# Fitting a helix and a strand to the surface of MntR

The site on MntR, a bacterial transcriptional regulator, poses a problem of mixed chemistry. Acidic and basic side chains lie close to a tyrosine ring and a strand with backbone groups available for pairing. A binder has to cover nonpolar surface there while repaying the cost of pulling polar groups out of water.

The target sequence was: MSMPSAPEDNLPSRERFGGDTRVTHAMEDYLKAAYALEQEGGPVTTLRLAEALGLSGPSVTNMIKRLDDLKLVVHNPYHGISLTASGRGVALEVIRHHRLLELYLARALGFEWDEVHQEAERLEHHVSEELERRMERALDYPEFDPHGDPIPTRAGTIPSVEDVALPDLEIGVTATISRVSDRDAEKLRYMSTHELRPGTSLTVRERLPYDGPIRIRINDDEQLVPLAIACLVRVQEEEASKVS

The starting 94-residue minibinder was: MSEEELEERERHRRAMEELNERSEELVELARRTTDLSEVAEEIQRIARFAKENKLKSSWIANLPYKLEDGKTYNLQATIHRDGTFKIKLTEESQ

Predicted starting complex, target first:
């Protein structure tokens, strides 16, 4: 359903940027997916984008051409698709709405870890600047969402934390989980029920050979984490206080 | 909630509101000027703010930025908690 246009001459310039009618909700989904794939590394190909969005190759190719025409992406024959600074800005605005919504849905409305992503997906395109500001204030200006992902500021600046994937942590090292991937609800539920959540401290005990599981200790309990799950967990090495 | 916890929440709120405002001013400045030194001075002020207010994270901004040559670059500013910063300019592909 489309809404009638309203005069926006008195609105802050930030709201005008978010109200660009040439950028559709579908385009926002594409830009958000492209951003996520850039953060995962490797070329952002039409195939990867189609898989992430659940769409056909021809549909993705057609949309990429439109995004290129709008200067939101660049299609490079050797490197796939990359976001322009403008395209990244659009993606980050939608990501900001998504991550604030996830945190609000979880904290204020009691949504479960595996429920928040889908609900935020439904709502993220419709968050007004005023709702965004009120959610952020109500949440005490969070820097990270429930899964540990950074929440961009209104200007698109991003908090960063140096972290590594759990499989890359050295044996015997104690680390705190900084973030977990939220793209697979079943794996999220596994991680939730096995204490693999942001803020949890763990120690790597053993890496089993041949891409085997990783043995970790949380408190006094040990568990084996399948490699596929461990790859979804990022950690920051703890530096024990050396206060004399 | 303890009195110390309430004070910390309020300090965090004020610091984040200020960071938001400074970030918005940086974006607007980057749109108005081709003078990189002017942009760098604002980034430096934000970095000093981050150190003085003991922000917990480093911050990364990526801004479209036009130099006097008429070309648009990606200006990446990394703002570290210790009051230092880095600026990189990379020409956008194409």
């Amino acid at each position: 359903m489309s809404m009638p246009s309203a005069p926006e001459d008195n609105l802050p310039s930030r709201e005008r940027f978010g109200g660009d009618t040439r950028v559709t909700h579908a385009m926002e989904d594409y830009l958000k997916a492209a951003y996520a794939l850039e953060q995962e590394g490797g070329p952002v190909t039409t195939l990867r984008l189609a898989e992430a969005l659940g769409l056909s190759g021809p549909s993705v190719t057609n949309m990429i051409k439109r995004l290129d025409d709008l200067k939101l992406v660049v299609h490079n024959p050797y490197h796939g698709i990359s976001l322009t600074a403008s395209g990244r800005g659009v993606a980050l605005e939608v990501i900001r709405h998504h991550r604030l919504l996830e945190l609000y849905l979880a904290r204020a409305l009691g949504f479960e870890w595996d429920e928040v992503h889908q609900e935020a997906e439904r709502l993220e395109h419709h968050v007004s600047e005023e709702l965004e500001r009120r959610m952020e204030r109500a949440l005490d200006y969070p820097e990270f969402d429930p899964h540990g992902d950074p929440i961009p500021t209104r200007a698109g600046t991003i908090p960063s934390v140096e972290d590594v994937a759990l499989p890359d942590l050295e044996i015997g090292v104690t680390a705190t989980i900084s973030r977990v991937s939220d793209r697979d609800a079943e794996k999220l539920r596994y991680m939730s029920t096995h204490e693999l959540r942001p803020g949890t401290s763990l120690t790597v005990r053993e890496r089993l050979p041949y891409d085997g599981p990783i043995r970790i200790r949380i408190n006094d309990d040990e568990q084996l984490v399948p490699l596929a799950i461990a790859c979804l967990v990022r950690v920051q090495e703890e530096e024990a206080s050396k206060v004399s | 909630m303890s009195e110390e916890e309430l004070e910390e929440r309020e300090r965090h709120r004020r610091a984040m509101e200020e960071l938001n405002e400074r970030s918005e001013e940086l974006v607007e400045l980057a749109r108005r000027t081709t003078d990189l030194s002017e942009v760098a001075e604002e980034i430096q002020r934000i970095a000093r703010f981050a150190k003085e207010n003991k922000l917990k994270s480093s911050w990364i901004a990526n801004l479209p930025y036009k130099l006097e040559d008429g070309k648009t670059y990606n200006l990446q500013a990394t703002i570290h908690r210790d009051g230092t910063f880095k600026i990189k300019l990379t020409e956008e592909s194409q």

All structures and binding outcomes here came from computational prediction, and none was measured in an experiment.

At the start, the binder's first helix lay across the target's D140, Y141 and E143 and reached R154. Its first strand paired with the backbone of the target's I158 and S160. Each candidate carried mutations in the binder and was compared with the parent sequence, meaning the best design up to that point.

## The helix beside Y141

E17I was predicted to improve binding. The binder's glutamate had both hydrogen-bonded to the target's Y141 and rested against it, whereas isoleucine kept only the nonpolar contact. The hydrogen bond was probably worth less than the cost of partly burying a charge beside the ring. E17I entered the parent sequence.

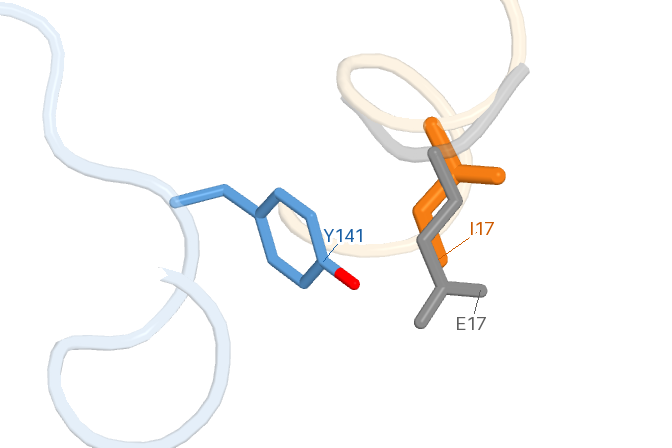
The binder mutation E17I beside Y141, with the old side chain in gray, the new one in orange and the target's residue in blue. The close-ups each come from a single predicted structure, whose polar contacts are dashed; the description keeps to bonds found in a majority of the models.

With I17Y, computed binding went down. Tyrosine still lay against the target's Y141, and the binder even gained contacts farther along the helix, from N20 to the target's E136, E24 to R154 and V27 to A155. These changes did not explain the decline, though a compact aliphatic group may fit here better than a second ring. Isoleucine stayed.

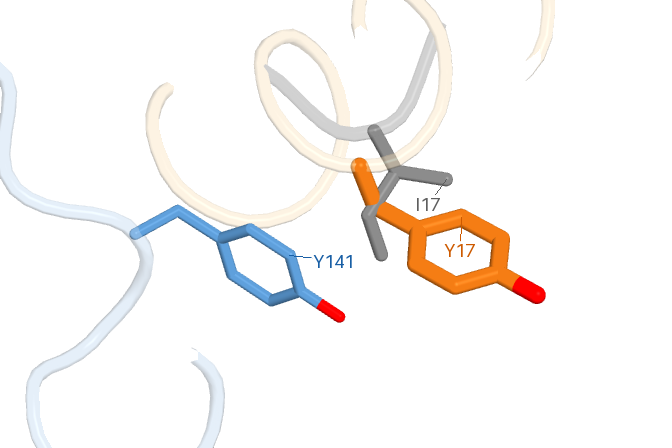
The binder mutation I17Y with the target's Y141.

## The paired strand and the flank of the helix

M16L+S58R+N62Y scored below the parent sequence. The binder's R58 kept the backbone pairing with the target's S160, added a hydrogen bond to it and formed a salt bridge with E162, while Y62 reached the target's I158 as well as R88. On the helix, however, L16 lost methionine's contact with the target's Y141, and the binder's H12 let go of Y141 and E143. Those losses may have outweighed the gains, and the set was dropped.

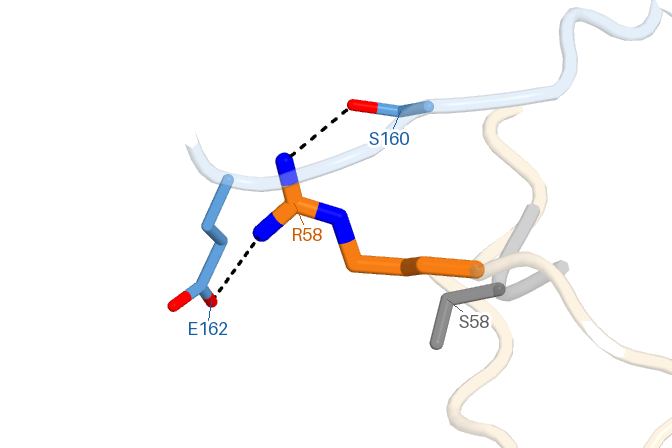
The binder mutation S58R with the target's S160 and E162.

E24L+R31A left predicted binding about the same. In the parent sequence, E24 only grazed the target's R154 and A155. Leucine settled against both, and the binder's N20 gained a hydrogen bond to the R154 backbone. Position 31 had no lasting contact as either residue. The closer fit brought no net benefit, so neither mutation was kept.

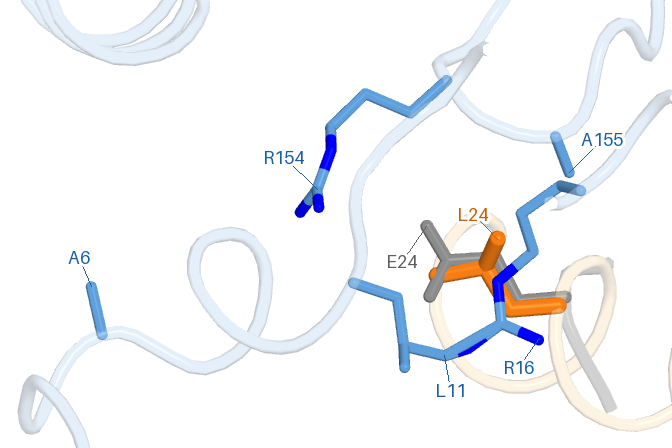
The binder mutation E24L with the target's A6, L11, R16, R154 and A155.

Predicted binding was weaker for E24I+I60M. Isoleucine at 24 remained as marginal as glutamate had been. Methionine at 60 preserved the backbone hydrogen bond to the target's I158 but lost the contact with S160. Isoleucine's β-branched side chain favors strand geometry, which may have mattered at 60, though the two mutations were not separated. Both were discarded.

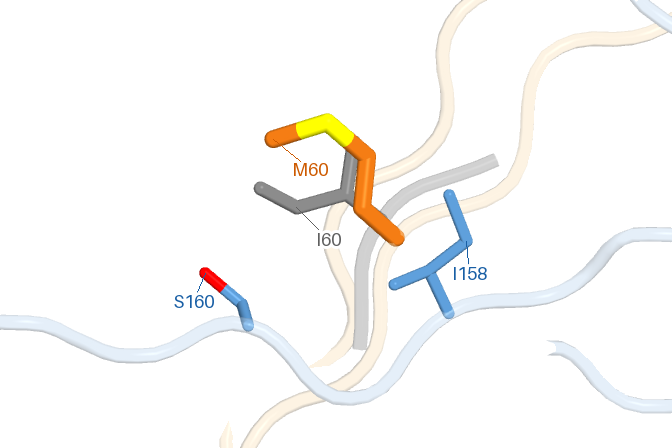
The binder mutation I60M with the target's I158 and S160.

R31N+S58L scored far below the parent sequence and was set aside. The model could no longer place the binder reliably, so there were no new contacts to read. The binder's R31 had made no stable contact, whereas S58 had paired with the backbone of the target's S160, making position 58 the likelier source of trouble.

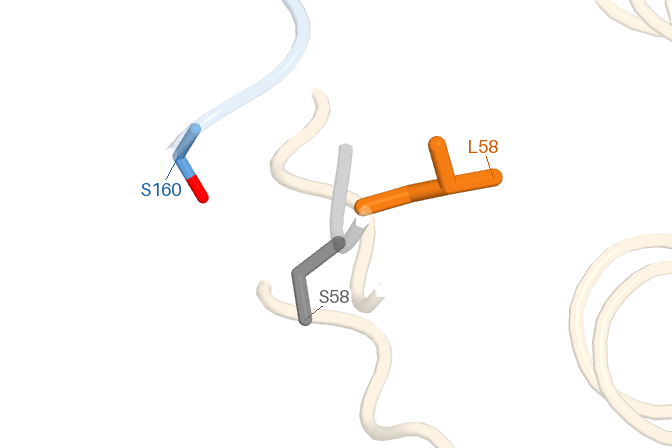
The binder mutation S58L, laid onto the earlier design's pose, with the target's S160.

For S23L+E28D+K56Y, computed binding was essentially unchanged. Leucine at 23 exchanged serine's hydrogen bond to the target's T157 for nonpolar contact. Position 28 stayed clear of the target, and 56 still only brushed E143. The binder's H12 gave up its hydrogen bond to the target's Y141 backbone and its packing against E143, hydrogen-bonding to E143 instead. These looked like even trades, and the parent sequence was retained.

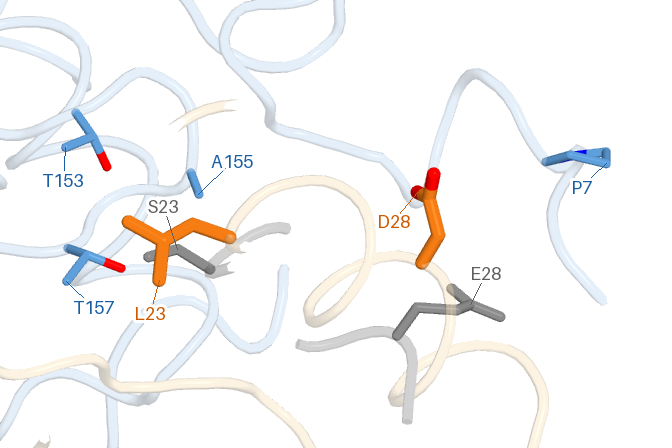
The binder mutations S23L and E28D with the target's P7, T153, A155 and T157.

## The outer edges of the interface

R13Y+E92Y was predicted to impair binding severely. The binder's R13 had rested on the target's Y141, uncomfortably near the like charge of R137. Tyrosine removed that repulsion and touched both residues, while Y92 just reached the target's A85, where glutamate had made no dependable contact in the parent sequence. The whole binder also shifted, suggesting that one or both rings were hard to accommodate in the old arrangement. The pair was rejected.

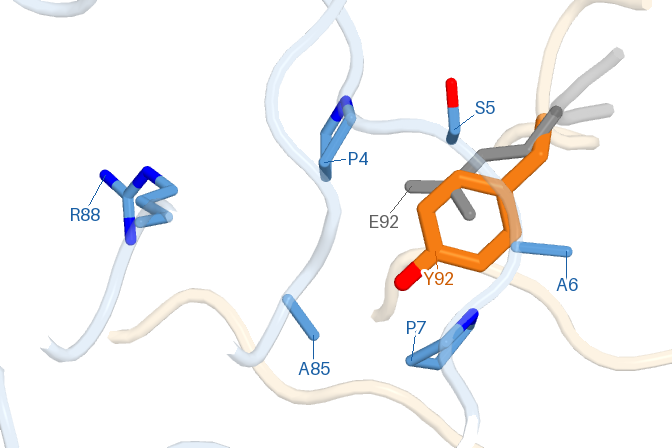
The binder mutation E92Y with the target's P4, S5, A6, P7, A85 and R88.

Computed binding fell sharply with H12A+E24I+E92Q. Alanine at 12 lost histidine's hydrogen bond to the target's Y141 backbone and its contact with E143. The binder's I24 only skimmed the target's A155, and S57 lost touch with P159, although Q92 gained a contact with T84. Shortening residue 12 may have loosened the helix, but its share could not be isolated. None of these mutations was kept.

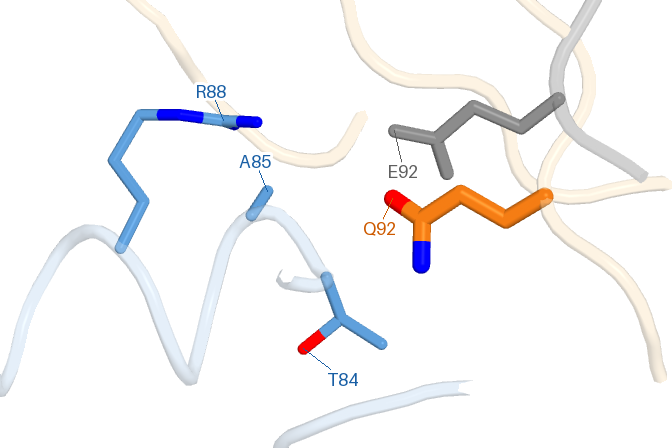
The binder mutation E92Q with the target's T84, A85 and R88.

## The loop leading into the strand, and the helix alongside

S57A gave weaker predicted binding. The binder's serine had hydrogen-bonded to the target's E143 and lain against P159. Alanine kept the P159 contact and added F144, but had no hydroxyl to offer the carboxylate. Since this was a lone mutation, it suggested that the hydrogen bond was worth more than the added nonpolar contact. Serine was retained.

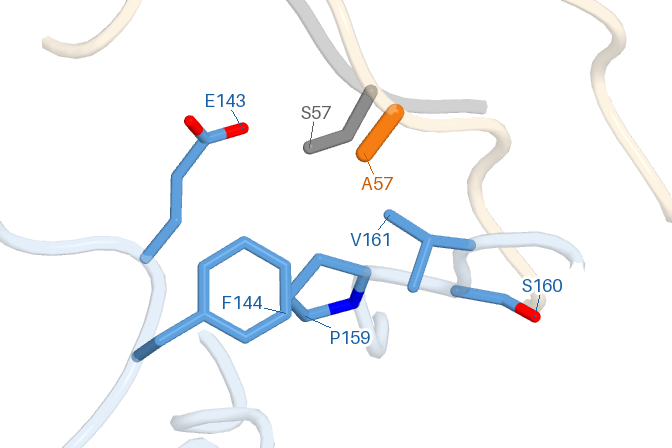
The binder mutation S57A with the target's E143, F144, P159, S160 and V161.

S58A scored far below the parent sequence, and no reliable bound arrangement emerged. The contacts did not explain this, because serine's hydrogen bond to the target's S160 ran between backbones, and alanine could in principle make it too. Arginine had preserved the pairing while the leucine candidate had lost its placement, so this position may need a polar side chain. The mutation was discarded.

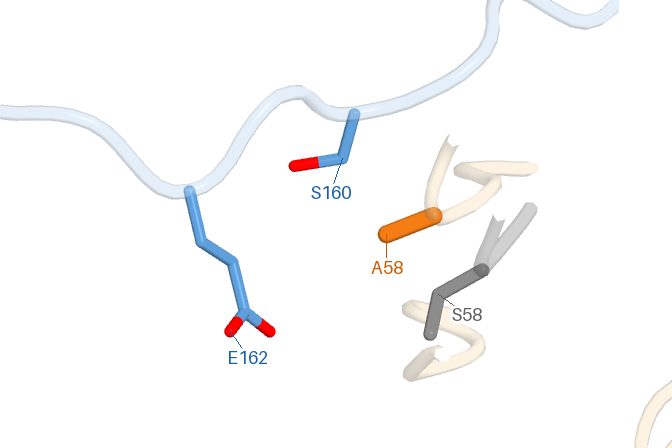
The binder mutation S58A with the target's S160 and E162.

I17T+E24Q+E28L was predicted to impair binding and was not adopted. Threonine at 17, smaller and more polar than isoleucine, hardly reached the target's Y141. The binder's Q24 stayed at the fringe of the target's R154 and A155, L28 made no lasting contact, and S57 slipped off P159. Poorer coverage of Y141 was a plausible cause, consistent with the earlier gain from isoleucine.

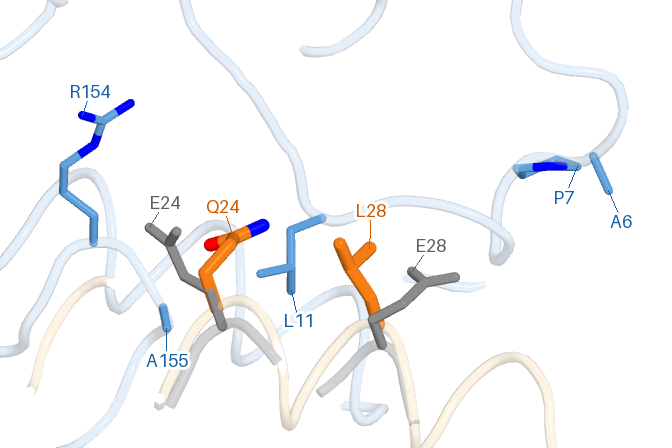
The binder mutations E24Q and E28L with the target's A6, P7, L11, R154 and A155.

## The surface from E143 to P159 and its neighbors

Computed binding went up with S23T+W59Y. The binder's tryptophan had spread over the target's E143, T153, T157, I158 and P159. Tyrosine turned the E143 contact into a hydrogen bond and still covered the rest, while T23 rested on the target's T157 in place of serine's hydrogen bond. A ring tipped with a hydroxyl plausibly suited a surface bordered by a carboxylate, though either mutation could have contributed. Both joined the parent sequence.

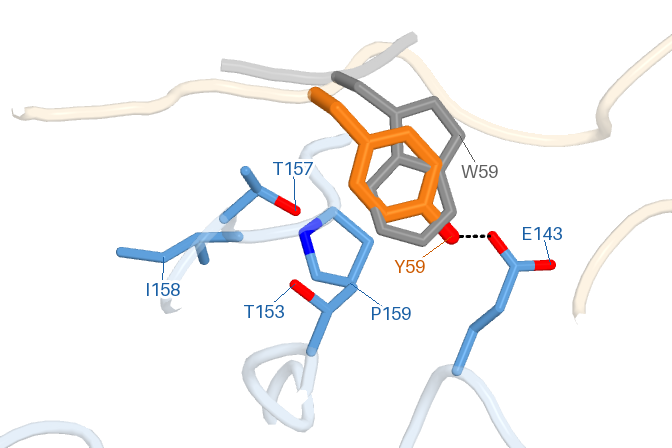
The binder mutation W59Y with the target's E143, T153, T157, I158 and P159.

Predicted binding was much weaker for N20K+R31K+Y59T, which the model could not position with confidence. The binder's N20 and R31 had touched the target only lightly, whereas Y59 had made broad contact that threonine was too short to reproduce. Lysine at 20 also put a positive charge where asparagine had approached the target's R154. Either change might have contributed, and the candidate was dropped.

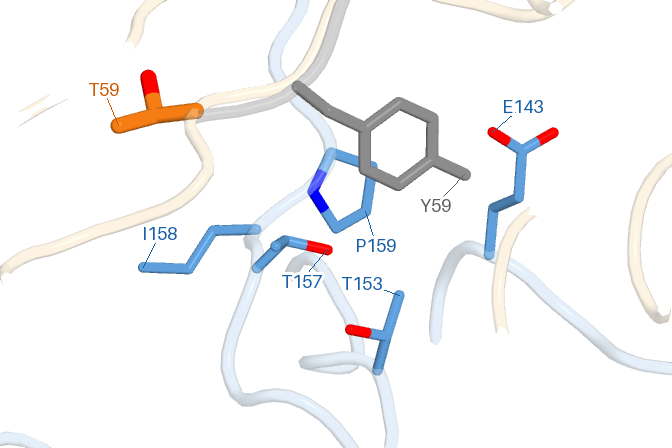
The binder mutation Y59T, laid onto the earlier design's pose, with the target's E143, T153, T157, I158 and P159.

S57N+Y59M scored below the parent sequence. Asparagine at 57 stayed against the target's P159, and methionine at 59 retained only T157. Both positions lost their hydrogen bonds to the target's E143. The flexible chain appeared to be a poor substitute for a flat ring, and neither mutation was carried forward.

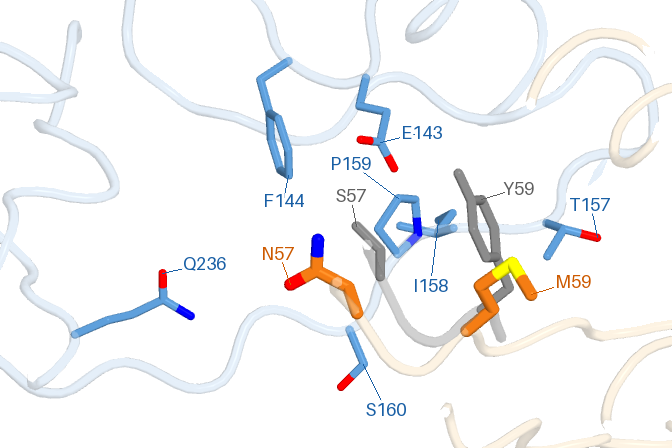
The binder mutations Y59M and S57N with the target's E143, F144, T157, I158, P159, S160 and Q236.

With R13L+M16I+L63V, computed binding went down steeply. The binder's L13 touched the target's D140 as well as Y141, but I16 lost Y141, as leucine had earlier, and position 63 remained out of contact. The binder's H12 released the target's Y141 and E143, and Y59 traded packing on T153 for E143. New contacts from the binder's N20 to T153 and N74 to R88 did not compensate. The helix may have seated less well without R13 or M16, and the set was rejected.

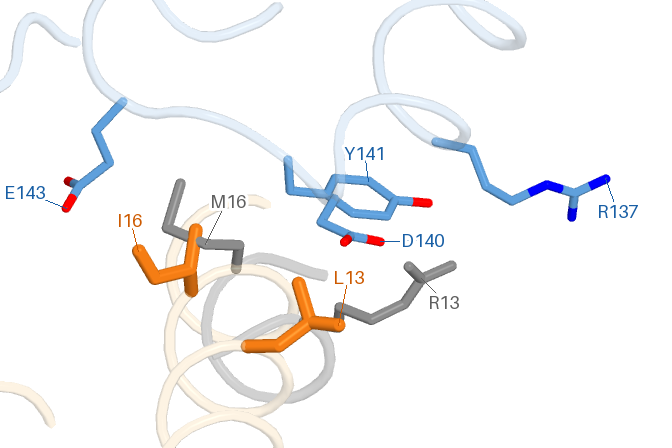
The binder mutations R13L and M16I with the target's R137, D140, Y141 and E143.

T23H+S58N+N74L was predicted to improve binding. Histidine at 23 both rested on the target's T157 and hydrogen-bonded to it, combining what threonine and serine had done separately. The binder's N58, another polar residue, preserved the pairing with the target's S160, and L74 gave up a faint contact with R88. The binder's H12 lost Y141 and E143, and S57 lost P159, so those contacts were evidently dispensable here. Histidine offered the most visible explanation, but was not tested alone. All three mutations entered the parent sequence.

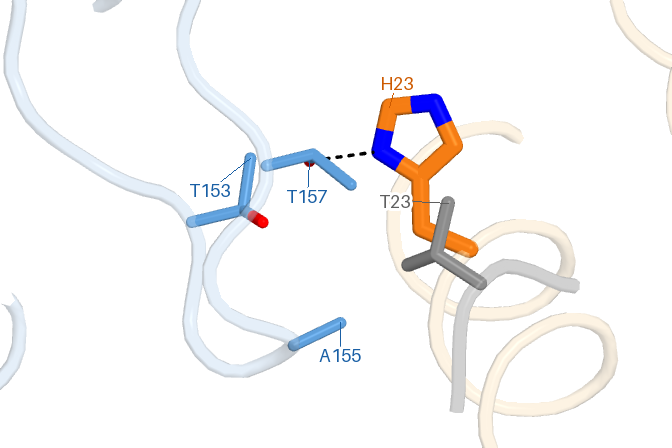
The binder mutation T23H with the target's T153, A155 and T157.

Y59A weakened predicted binding. Alanine lost the hydrogen bond to the target's E143 and only skirted T157, I158, P159 and S160. The binder's H23 also lost its hydrogen bond to T157, while S57 gained a contact with F144. The ring thus seemed to support its neighbor as well as covering the target. This decline was milder than that of the Y59T candidate, so removing the ring may not fully explain that one. Tyrosine stayed.

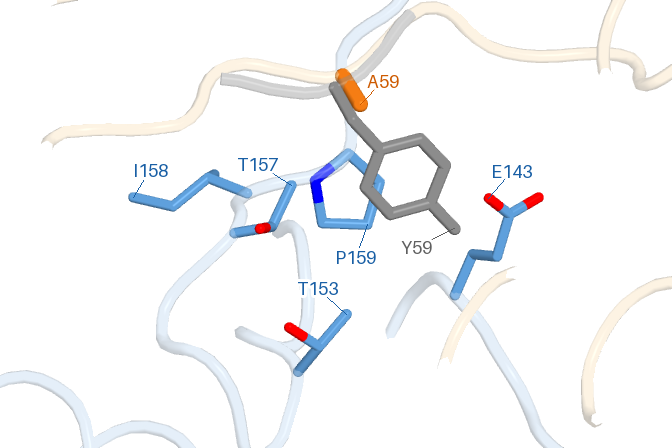
The binder mutation Y59A with the target's E143, T153, T157, I158 and P159.

## The interface as a whole

The best design carried E17I+S23H+S58N+W59Y+N74L. It scored far above the starting design, with a confidently predicted interface.

Its sequence was: MSEEELEERERHRRAMIELNERHEELVELARRTTDLSEVAEEIQRIARFAKENKLKSNYIANLPYKLEDGKTYLLQATIHRDGTFKIKLTEESQ

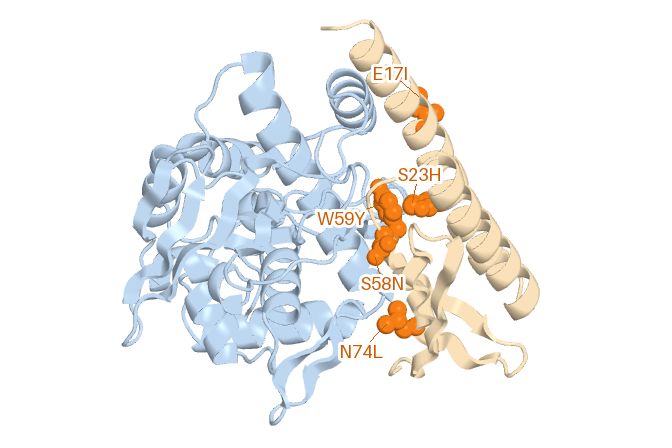
The whole final complex, with the target in pale blue, the binder in pale orange and the side chains that differ from the start as orange spheres.

On the binder's helix, the predictions favored isoleucine at 17 and methionine at 16 against the target's Y141, flanked by R9 and R13, which formed salt bridges with the target's D140. Histidine at 23 suited the target's T157 by offering both surface and a hydrogen bond. The binder's E24 paired with the target's R154 in the final model, and P64 and E92 met A85 at the edge.

In the binder's loop and strand, the predictions favored serine at 57 and tyrosine at 59, both hydrogen-bonded to the target's E143, with the ring covering T153 and T157 through P159. A small polar residue at 58 and isoleucine at 60 held the backbone pairing with the target's S160 and I158.

The predictions argued against nonpolar side chains at binder position 58, removing the hydroxyl at 57 or the ring at 59, and placing a charge or a bulky ring at 17. With less certainty, because the mutations came in groups, they also argued against replacing R13, M16 or I60. Extra contacts at the rim were not enough, and what this target appeared to want was an intact strand pairing, a well-covered Y141 and hydroxyl partners for E143.